An arginine on a β-strand of the target, BolA-like protein 3, sets a long, positively charged side chain amid a site built from strands, helices and loops. Facing it is a minibinder of 94 residues.

Target sequence: MSTSCTCIGCISPLQRCLSTQTDGEVRIAKVLREKFPSASSLKVTDISGGCGAMYEIHIESSEFQGKKTVQQHQLVNQALKEEIQGMHGLRIFTGVPNQ

Starting binder sequence: QDEDEKRKYVFVPLEDGKLDIINVKGLTKKEFKEKLKEFFKIMPPPVKDDKEFEENMKEYIKEEEDEENKEIIKENLKEVVEAFKEYLKEKKNQ

Backbone model:
Amino acid sequence: MSTSCTCIGCISPLQRCLSTQTDGEVRIAKVLREKFPSASSLKVTDISGGCGAMYEIHIESSEFQGKKTVQQHQLVNQALKEEIQGMHGLRIFTGVPNQ
Amino acid sequence: QDEDEKRKYVFVPLEDGKLDIINVKGLTKKEFKEKLKEFFKIMPPPVKDDKEFEENMKEYIKEEEDEENKEIIKENLKEVVEAFKEYLKEKKNQ
């Protein structure tokens, strides 16, 4: 009759599930990691409350070095061309890693 | 082939290596403006006013090398800027 002690808090798991990455965030991050395997920083955040409608993406990769901002954005846009079709929109932050 | 892919998206370049991409697929002009205003409410561009916003858009166009793409982006520029102006007016009327 003491099985309730094996859970961390009796009913608290719902809040922890809400704090984990969404399926959309995981899928987008996987695509970006495959396209930019040398990325030094990669973060994907669903900013639409988990609905998958809007994302904020931070990516730093040495592949961006020496490229104009438009060219950096084009690389990310092409990498996500399939995924963007299902979104309302996104914000992309591109950068070159510190040496 | 259905080749209207270029008009599915609006690109809003921002400072510091940032770009907004907004999906406008299949929208009428009225829906286009409303969707842009909803987007700006959620993700406000970090600019002082509509003039700075337009200048950022024009710089992005200068870097585009394909003349057809420039023309398409320029065509959207007027409506995108108008949507941002309306967003600012609605924000100030609060």

All structures and effects on binding described here are computed predictions, not measurements.

At the start, the binder's second strand pairs with the target backbone at His88, Leu90 and Ile92. Its second helix covers target Met54, and its third helix reaches target Val70. Every mutation is in the binder, and each mutant is built from and compared with the working design, the best one so far.

What follows from Asp16→Asn + Glu63→Asp + Asn69→Lys + Lys89→Glu, where only Glu63, resting on target Val70, has a steady contact beforehand? Predicted affinity rises, and this mutant becomes the working design. Asp63 stays against Val70 and adds a salt bridge to target Lys68. Lys69 hydrogen-bonds to target Gln74, Asn16 grazes target Phe93, and binder Tyr60 now leans on target His73. The new polar pairings plausibly help, though no single mutation can be credited.

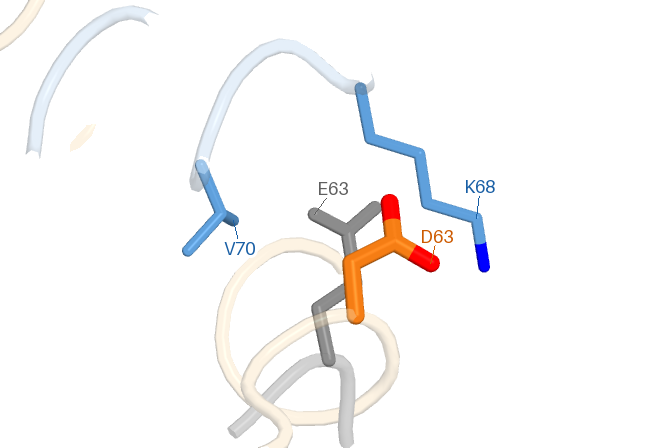
Glu63→Asp, with the old side chain in gray, the new one in orange and target Lys68 and Val70 in blue. Dashes in these pictures mark polar contacts in a single prediction; only those that persist from model to model count as bonds in the text.

Binder Asp20 forms a salt bridge with target Arg91, and Phe39 covers target Met54 and Gly89. How does Asp20→Gln + Phe39→Met fare? Predicted binding is reduced. Gln20 hydrogen-bonds to the backbone of target Leu90 but has no charge to offer Arg91, while Met39 keeps only Met54. Losing the charge pair, the broad aromatic ring or both may be responsible.

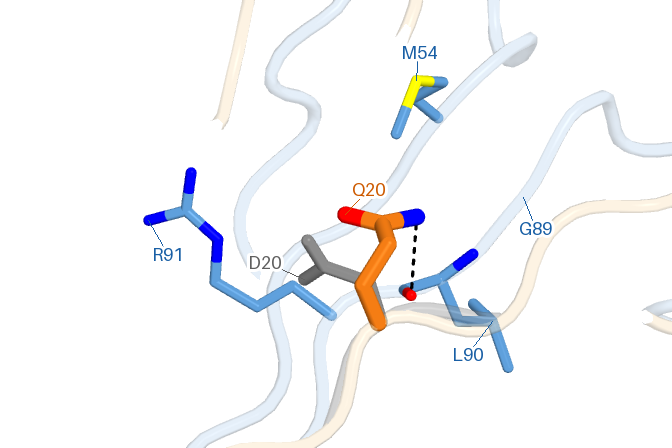
Asp20→Gln, shown with target Met54, Gly89, Leu90 and Arg91.

What about Asp20→Tyr + Ile21→His + Asp63→Tyr + Glu65→Lys? The aspartates pair with target Arg91 and Lys68, Ile21 lies against target Leu90 and bonds to its backbone, and Glu65 brushes target Gln71. Predicted affinity falls sharply, and the binder cannot be placed reliably. Removing both acidic partners while making a hydrophobic strand position polar probably costs too much at once.

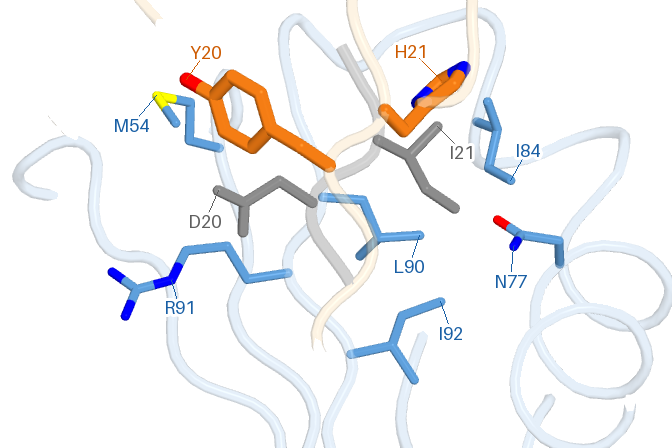
Ile21→His and Asp20→Tyr, with target residues including Ile84, Leu90 and Arg91.

How does Ile21→Gln + Glu65→Gln compare, changing the strand residue beside target Leu90 and the loop residue near target Gln71? Predicted binding is greatly reduced, with no dependable arrangement of the complex. Since Glu65 makes only a faint contact, the loss of isoleucine's nonpolar side chain is the likelier cause, although the two mutations are not separated.

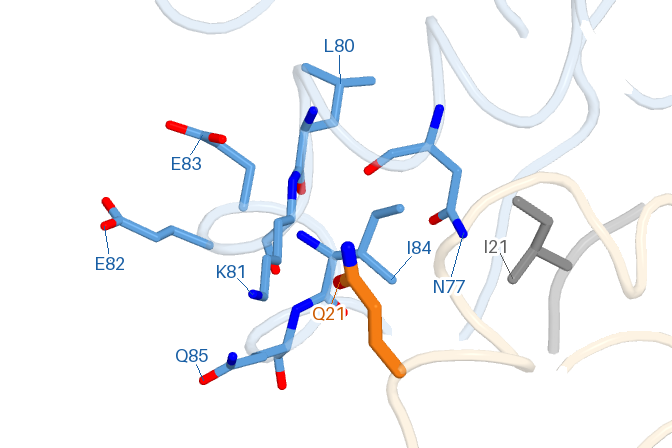
Ile21→Gln laid onto the earlier design's pose, with target residues including Asn77, Leu80 and Ile84.

Binder Leu14, Lys18, Ile21 and Glu64 touch target Arg91, Phe93, Leu90 and Val70, respectively. What does Leu14→Val + Lys18→His + Ile21→Ser + Glu64→Tyr do? It brings a large fall in predicted affinity. Val14 loses steady contact, and the others merely skim the target: His18 at Arg91 and Ile92, Ser21 at His88 and Gly89, and Tyr64 at Gln74. Backbone bonds to target Leu90 and Thr94 disappear, suggesting that the strand pairing has slipped.

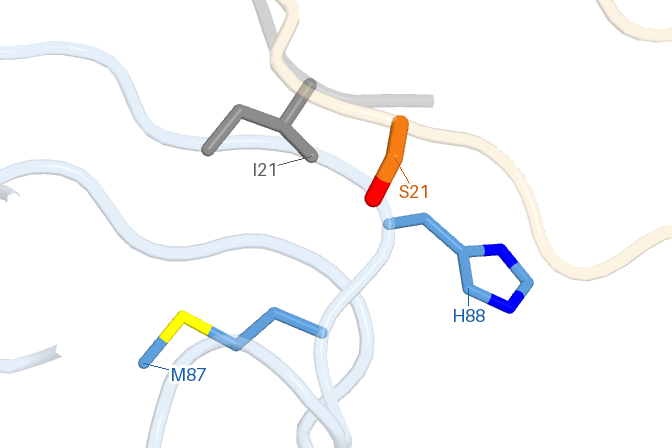
Ile21→Ser, with the old binder laid onto the new pose beside target Met87 and His88.

Where does Tyr9→Val + Gly17→Trp + Ile21→Trp + Met43→Ile lead? Tyr9 meets target Ile84, the Gly17 backbone bonds to target His73 and Thr94, Ile21 adjoins target Leu90, and Met43 spans target Ile47, Met54 and Arg91. Predicted affinity falls steeply, leaving no trustworthy model of the complex. The tryptophans may crowd the paired strands, while valine and isoleucine may lack the reach of the residues they replace.

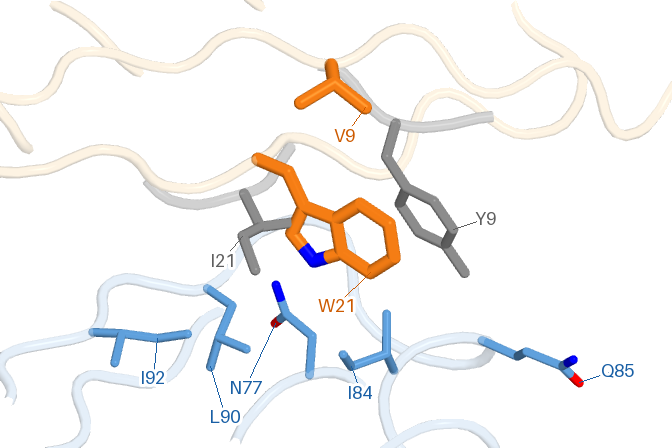
Ile21→Trp and Tyr9→Val, with target residues including Asn77, Ile84 and Leu90.

Binder Asp20 pairs with target Arg91, which Pro44 lightly touches, while Ile21 meets target Leu90 and Lys69 bonds to target Gln74. What is the effect of Asp20→Ser + Ile21→Tyr + Pro44→Ala + Lys69→Glu? Predicted binding is strongly reduced, and the binder's position becomes uncertain. A lost salt bridge next to a bulky new ring is a reasonable explanation, but the other mutations may contribute.

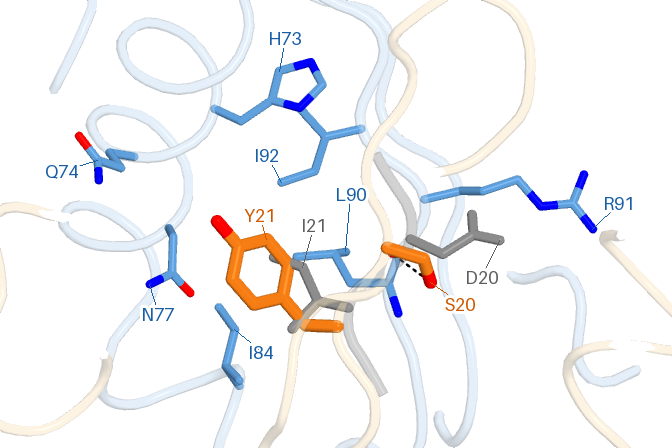
Ile21→Tyr and Asp20→Ser, with target residues including Asn77, Leu90 and Arg91.

What happens with Lys18→Ile + Ile21→Tyr, at the strand positions touching target Phe93 and Leu90? Predicted affinity again falls a long way, and no convincing docking emerges. Binder Asp20 is retained here, so keeping that acid is not enough. Tyrosine may fit poorly in the space suited to isoleucine, though the mutation at position 18 could share the blame.

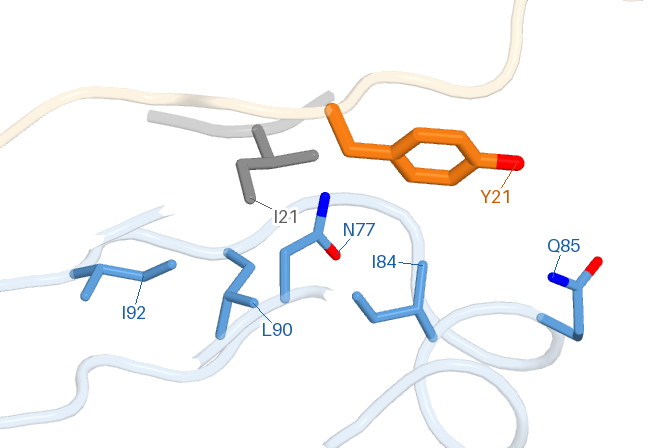
Ile21→Tyr, shown with target Asn77, Ile84, Gln85, Leu90 and Ile92.

How does the binder respond to Asp20→Leu + Ile21→Leu + Asn23→Val + Tyr60→Asn? The first two positions engage target Arg91 and Leu90, Asn23 hydrogen-bonds to the target backbone at Gln85, Met87 and His88, and Tyr60 sits against target Val70 and His73. Predicted binding is severely reduced, without a reliable bound structure. Leucine cannot form a salt bridge and valine has no amide for hydrogen bonding, so several anchors probably go together.

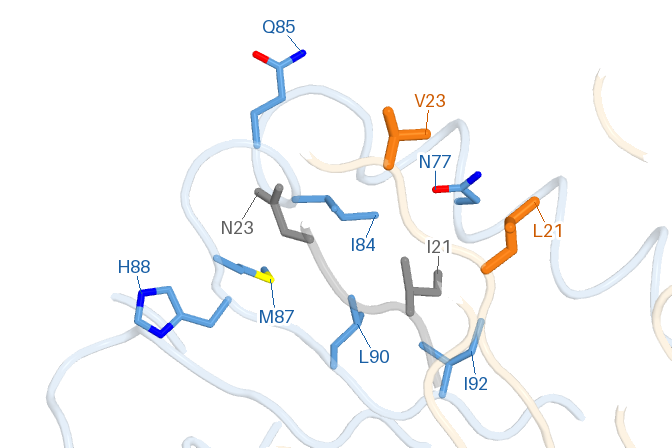
Asn23→Val and Ile21→Leu laid onto the earlier design's pose, with target residues including Gln85, Met87, His88 and Leu90.

Binder Lys18 lies along target Phe93, whereas Ile22 only grazes target His88 and Gly89. What comes of Lys18→Met + Ile22→Gly? The fall in predicted affinity is large, and the binder finds no well-defined placement. The old contacts hardly explain so much damage. Glycine is a poor strand former, however, and may loosen the segment that pairs with the target.

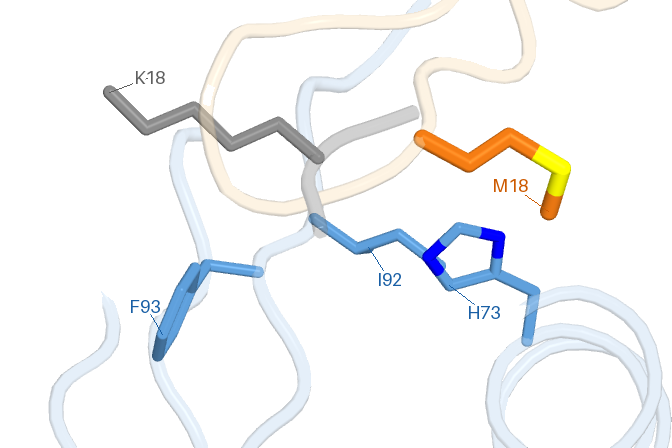
Lys18→Met laid onto the earlier design's pose, with target His73, Ile92 and Phe93.

What does Gln1→Ser + Val47→Ile bring, given that neither binder loop residue steadily touches the target? Predicted binding is improved, and this mutant becomes the working design. Both new residues remain out of steady contact, but binder Met43 now also reaches target Glu56. A small adjustment of its loop is possible, although direct contacts do not account for the gain.

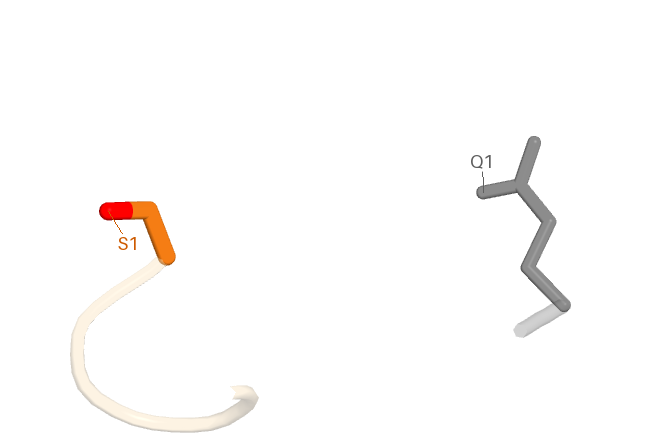
Gln1→Ser, with the old binder laid onto the new pose and no target residue near enough to draw.

How does Lys18→Gln + Leu27→Met turn out, with Lys18 against target Phe93 and Leu27 in a loop off the interface? Predicted binding is essentially unchanged, and the mutations are not kept. Gln18 still lies on Phe93, and Met27 finds no partner. This contact appears not to require a positive charge.

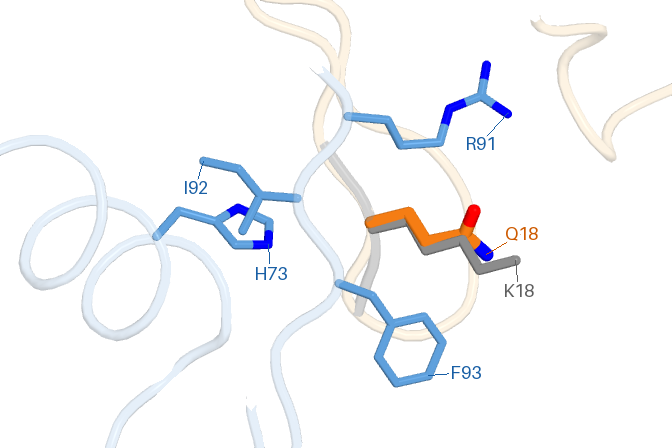
Lys18→Gln, shown with target His73, Arg91, Ile92 and Phe93.

Binder Tyr9, Lys18 and Leu19 rest on target Ile84, Phe93 and His73, respectively, and the Pro44 backbone bonds to target Arg91. What results from Tyr9→Trp + Lys18→Phe + Leu19→Val + Pro44→Val? Predicted affinity falls markedly. The first three positions keep their partners, and Phe18 adds Arg91, but Val44 loses its bond. Binder Ile21, Phe39 and Met43 also give up some packing, so the cause may be a disturbance spread across strand and loop.

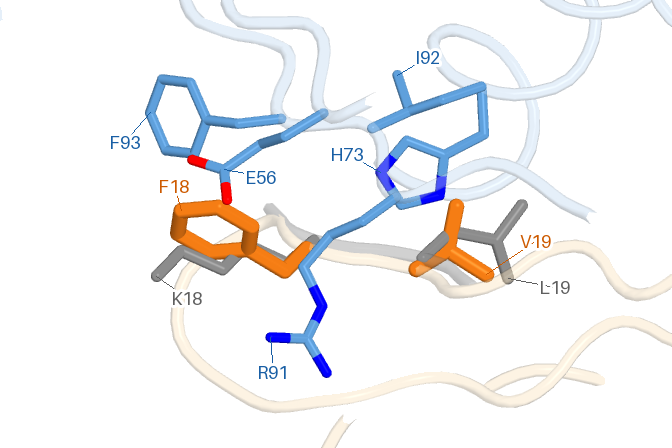
Leu19→Val and Lys18→Phe, with target residues including His73, Arg91 and Phe93.

What is the outcome of Asp20→Lys + Ile22→Lys + Met57→Ile + Asp63→Tyr? The aspartates bridge to target Arg91 and Lys68, Ile22 skims target His88 and Gly89, and Met57 has no lasting target contact. Predicted binding is reduced drastically, and the complex cannot be modelled with confidence. Neither salt bridge can survive, and lysine at position 20 would be expected to repel Arg91.

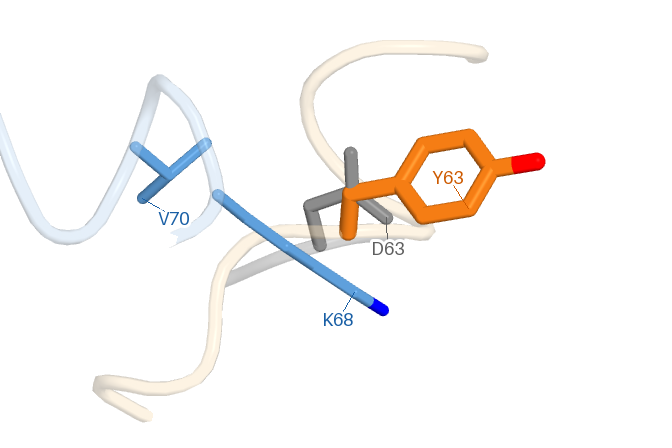
Asp63→Tyr laid onto the earlier design's pose, with target Lys68 and Val70.

Binder Glu5 is off the interface, Leu14 and Lys18 meet target Arg91 and Phe93, and Asn23 bonds to the target backbone around Met87. How does Glu5→Asp + Leu14→Met + Lys18→Ser + Asn23→Phe perform? Predicted affinity falls heavily. Met14 and Phe23 lose hold of the target, despite new hydrogen bonds from the Ser18 backbone to target Ile92 and from Glu64 to target Gln74. Phenylalanine cannot reproduce asparagine's side-chain bonds, which may release that end of the strand.

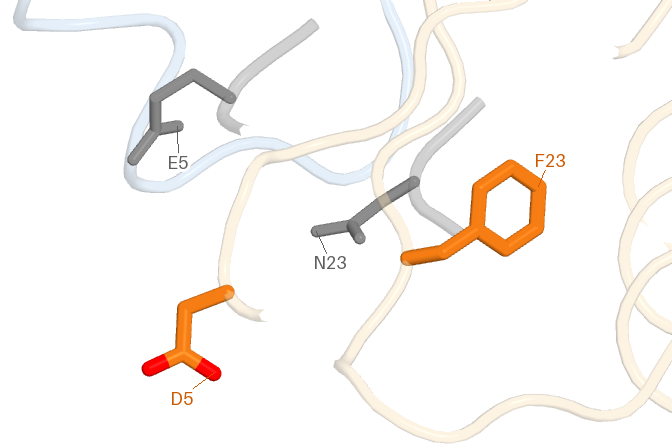
Asn23→Phe and Glu5→Asp, with the old binder laid onto the new pose and no target residue within drawing range.

What changes with Leu27→Met + Glu64→Leu, where only Glu64 touches the target, at Val70? Predicted binding is reduced. Leu64 keeps that contact, but binder Tyr60 no longer rests against target His73. Because Leu27→Met also appears in a mutant with little effect, suspicion falls on position 64, where a polar residue may better suit the edge of the site.

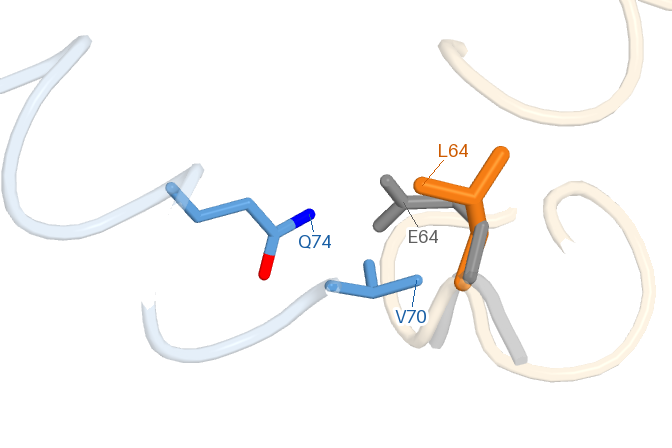
Glu64→Leu, shown with target Val70 and Gln74.

Binder Phe11 brushes target Asn77, and Met43 stretches across target Ile47, Met54, Glu56 and Arg91. What does Phe11→Val + Met43→Phe yield? Predicted affinity falls substantially. Val11 has no steady partner, and Phe43 retains only Ile47 and Met54, losing even the backbone bond to Arg91. Binder Gly17, Phe39 and Ile42 also shed contacts. A rigid ring may follow this surface less well than flexible methionine, though shrinking Phe11 could matter too.

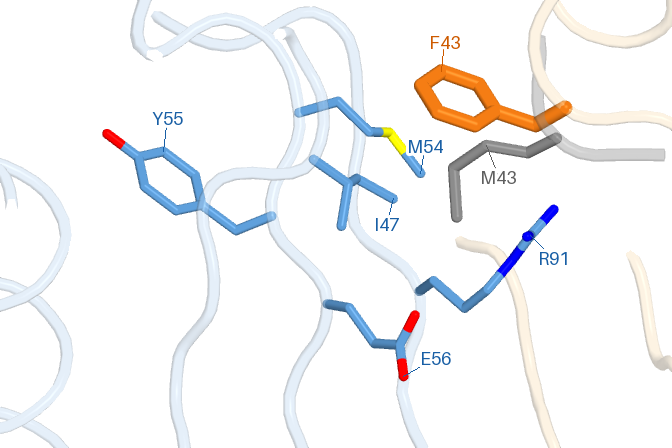
Met43→Phe, shown with target Ile47, Met54, Tyr55, Glu56 and Arg91.

The best design overall carries Gln1→Ser + Asp16→Asn + Val47→Ile + Glu63→Asp + Asn69→Lys + Lys89→Glu, and its predicted binding is greatly improved over the start.

Final binder sequence: SDEDEKRKYVFVPLENGKLDIINVKGLTKKEFKEKLKEFFKIMPPPIKDDKEFEENMKEYIKDEEDEEKKEIIKENLKEVVEAFKEYLEEKKNQ

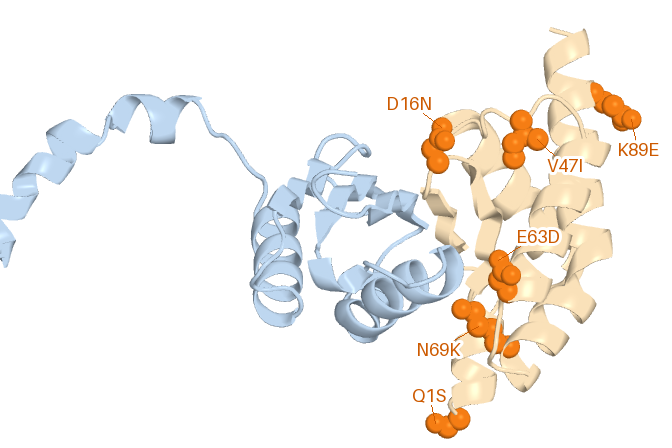
The final complex, with the target in pale blue, the binder in pale orange and side chains that differ from the start as orange spheres.

Against this target, the predictions favor a binder whose residues 17 to 23 pair with the target backbone from His88 to Thr94. They favor an acid at position 20 for target Arg91, a branched nonpolar isoleucine at 21 for target Leu90, and asparagine at 23 to hydrogen-bond with the target backbone. Binder Gly17, Leu19 and Ile22 complete this segment, while position 18 appears to accept lysine or glutamine.

On one flank, the preferred designs set aromatic Phe39 and flexible Met43 over target Met54, with the backbone of Met43 and Pro44 holding target Arg91. On the other, they place Tyr60 against target Val70 and His73, Asp63 opposite target Lys68, and glutamate at 64.

Since every mutant combines mutations, these preferences are inferences. The predictions argue against polar or aromatic residues at 21, glycine within the pairing strand, nonpolar replacements at 23, a rigid ring at 43, and removal of the acids that face the target's Arg91 and Lys68.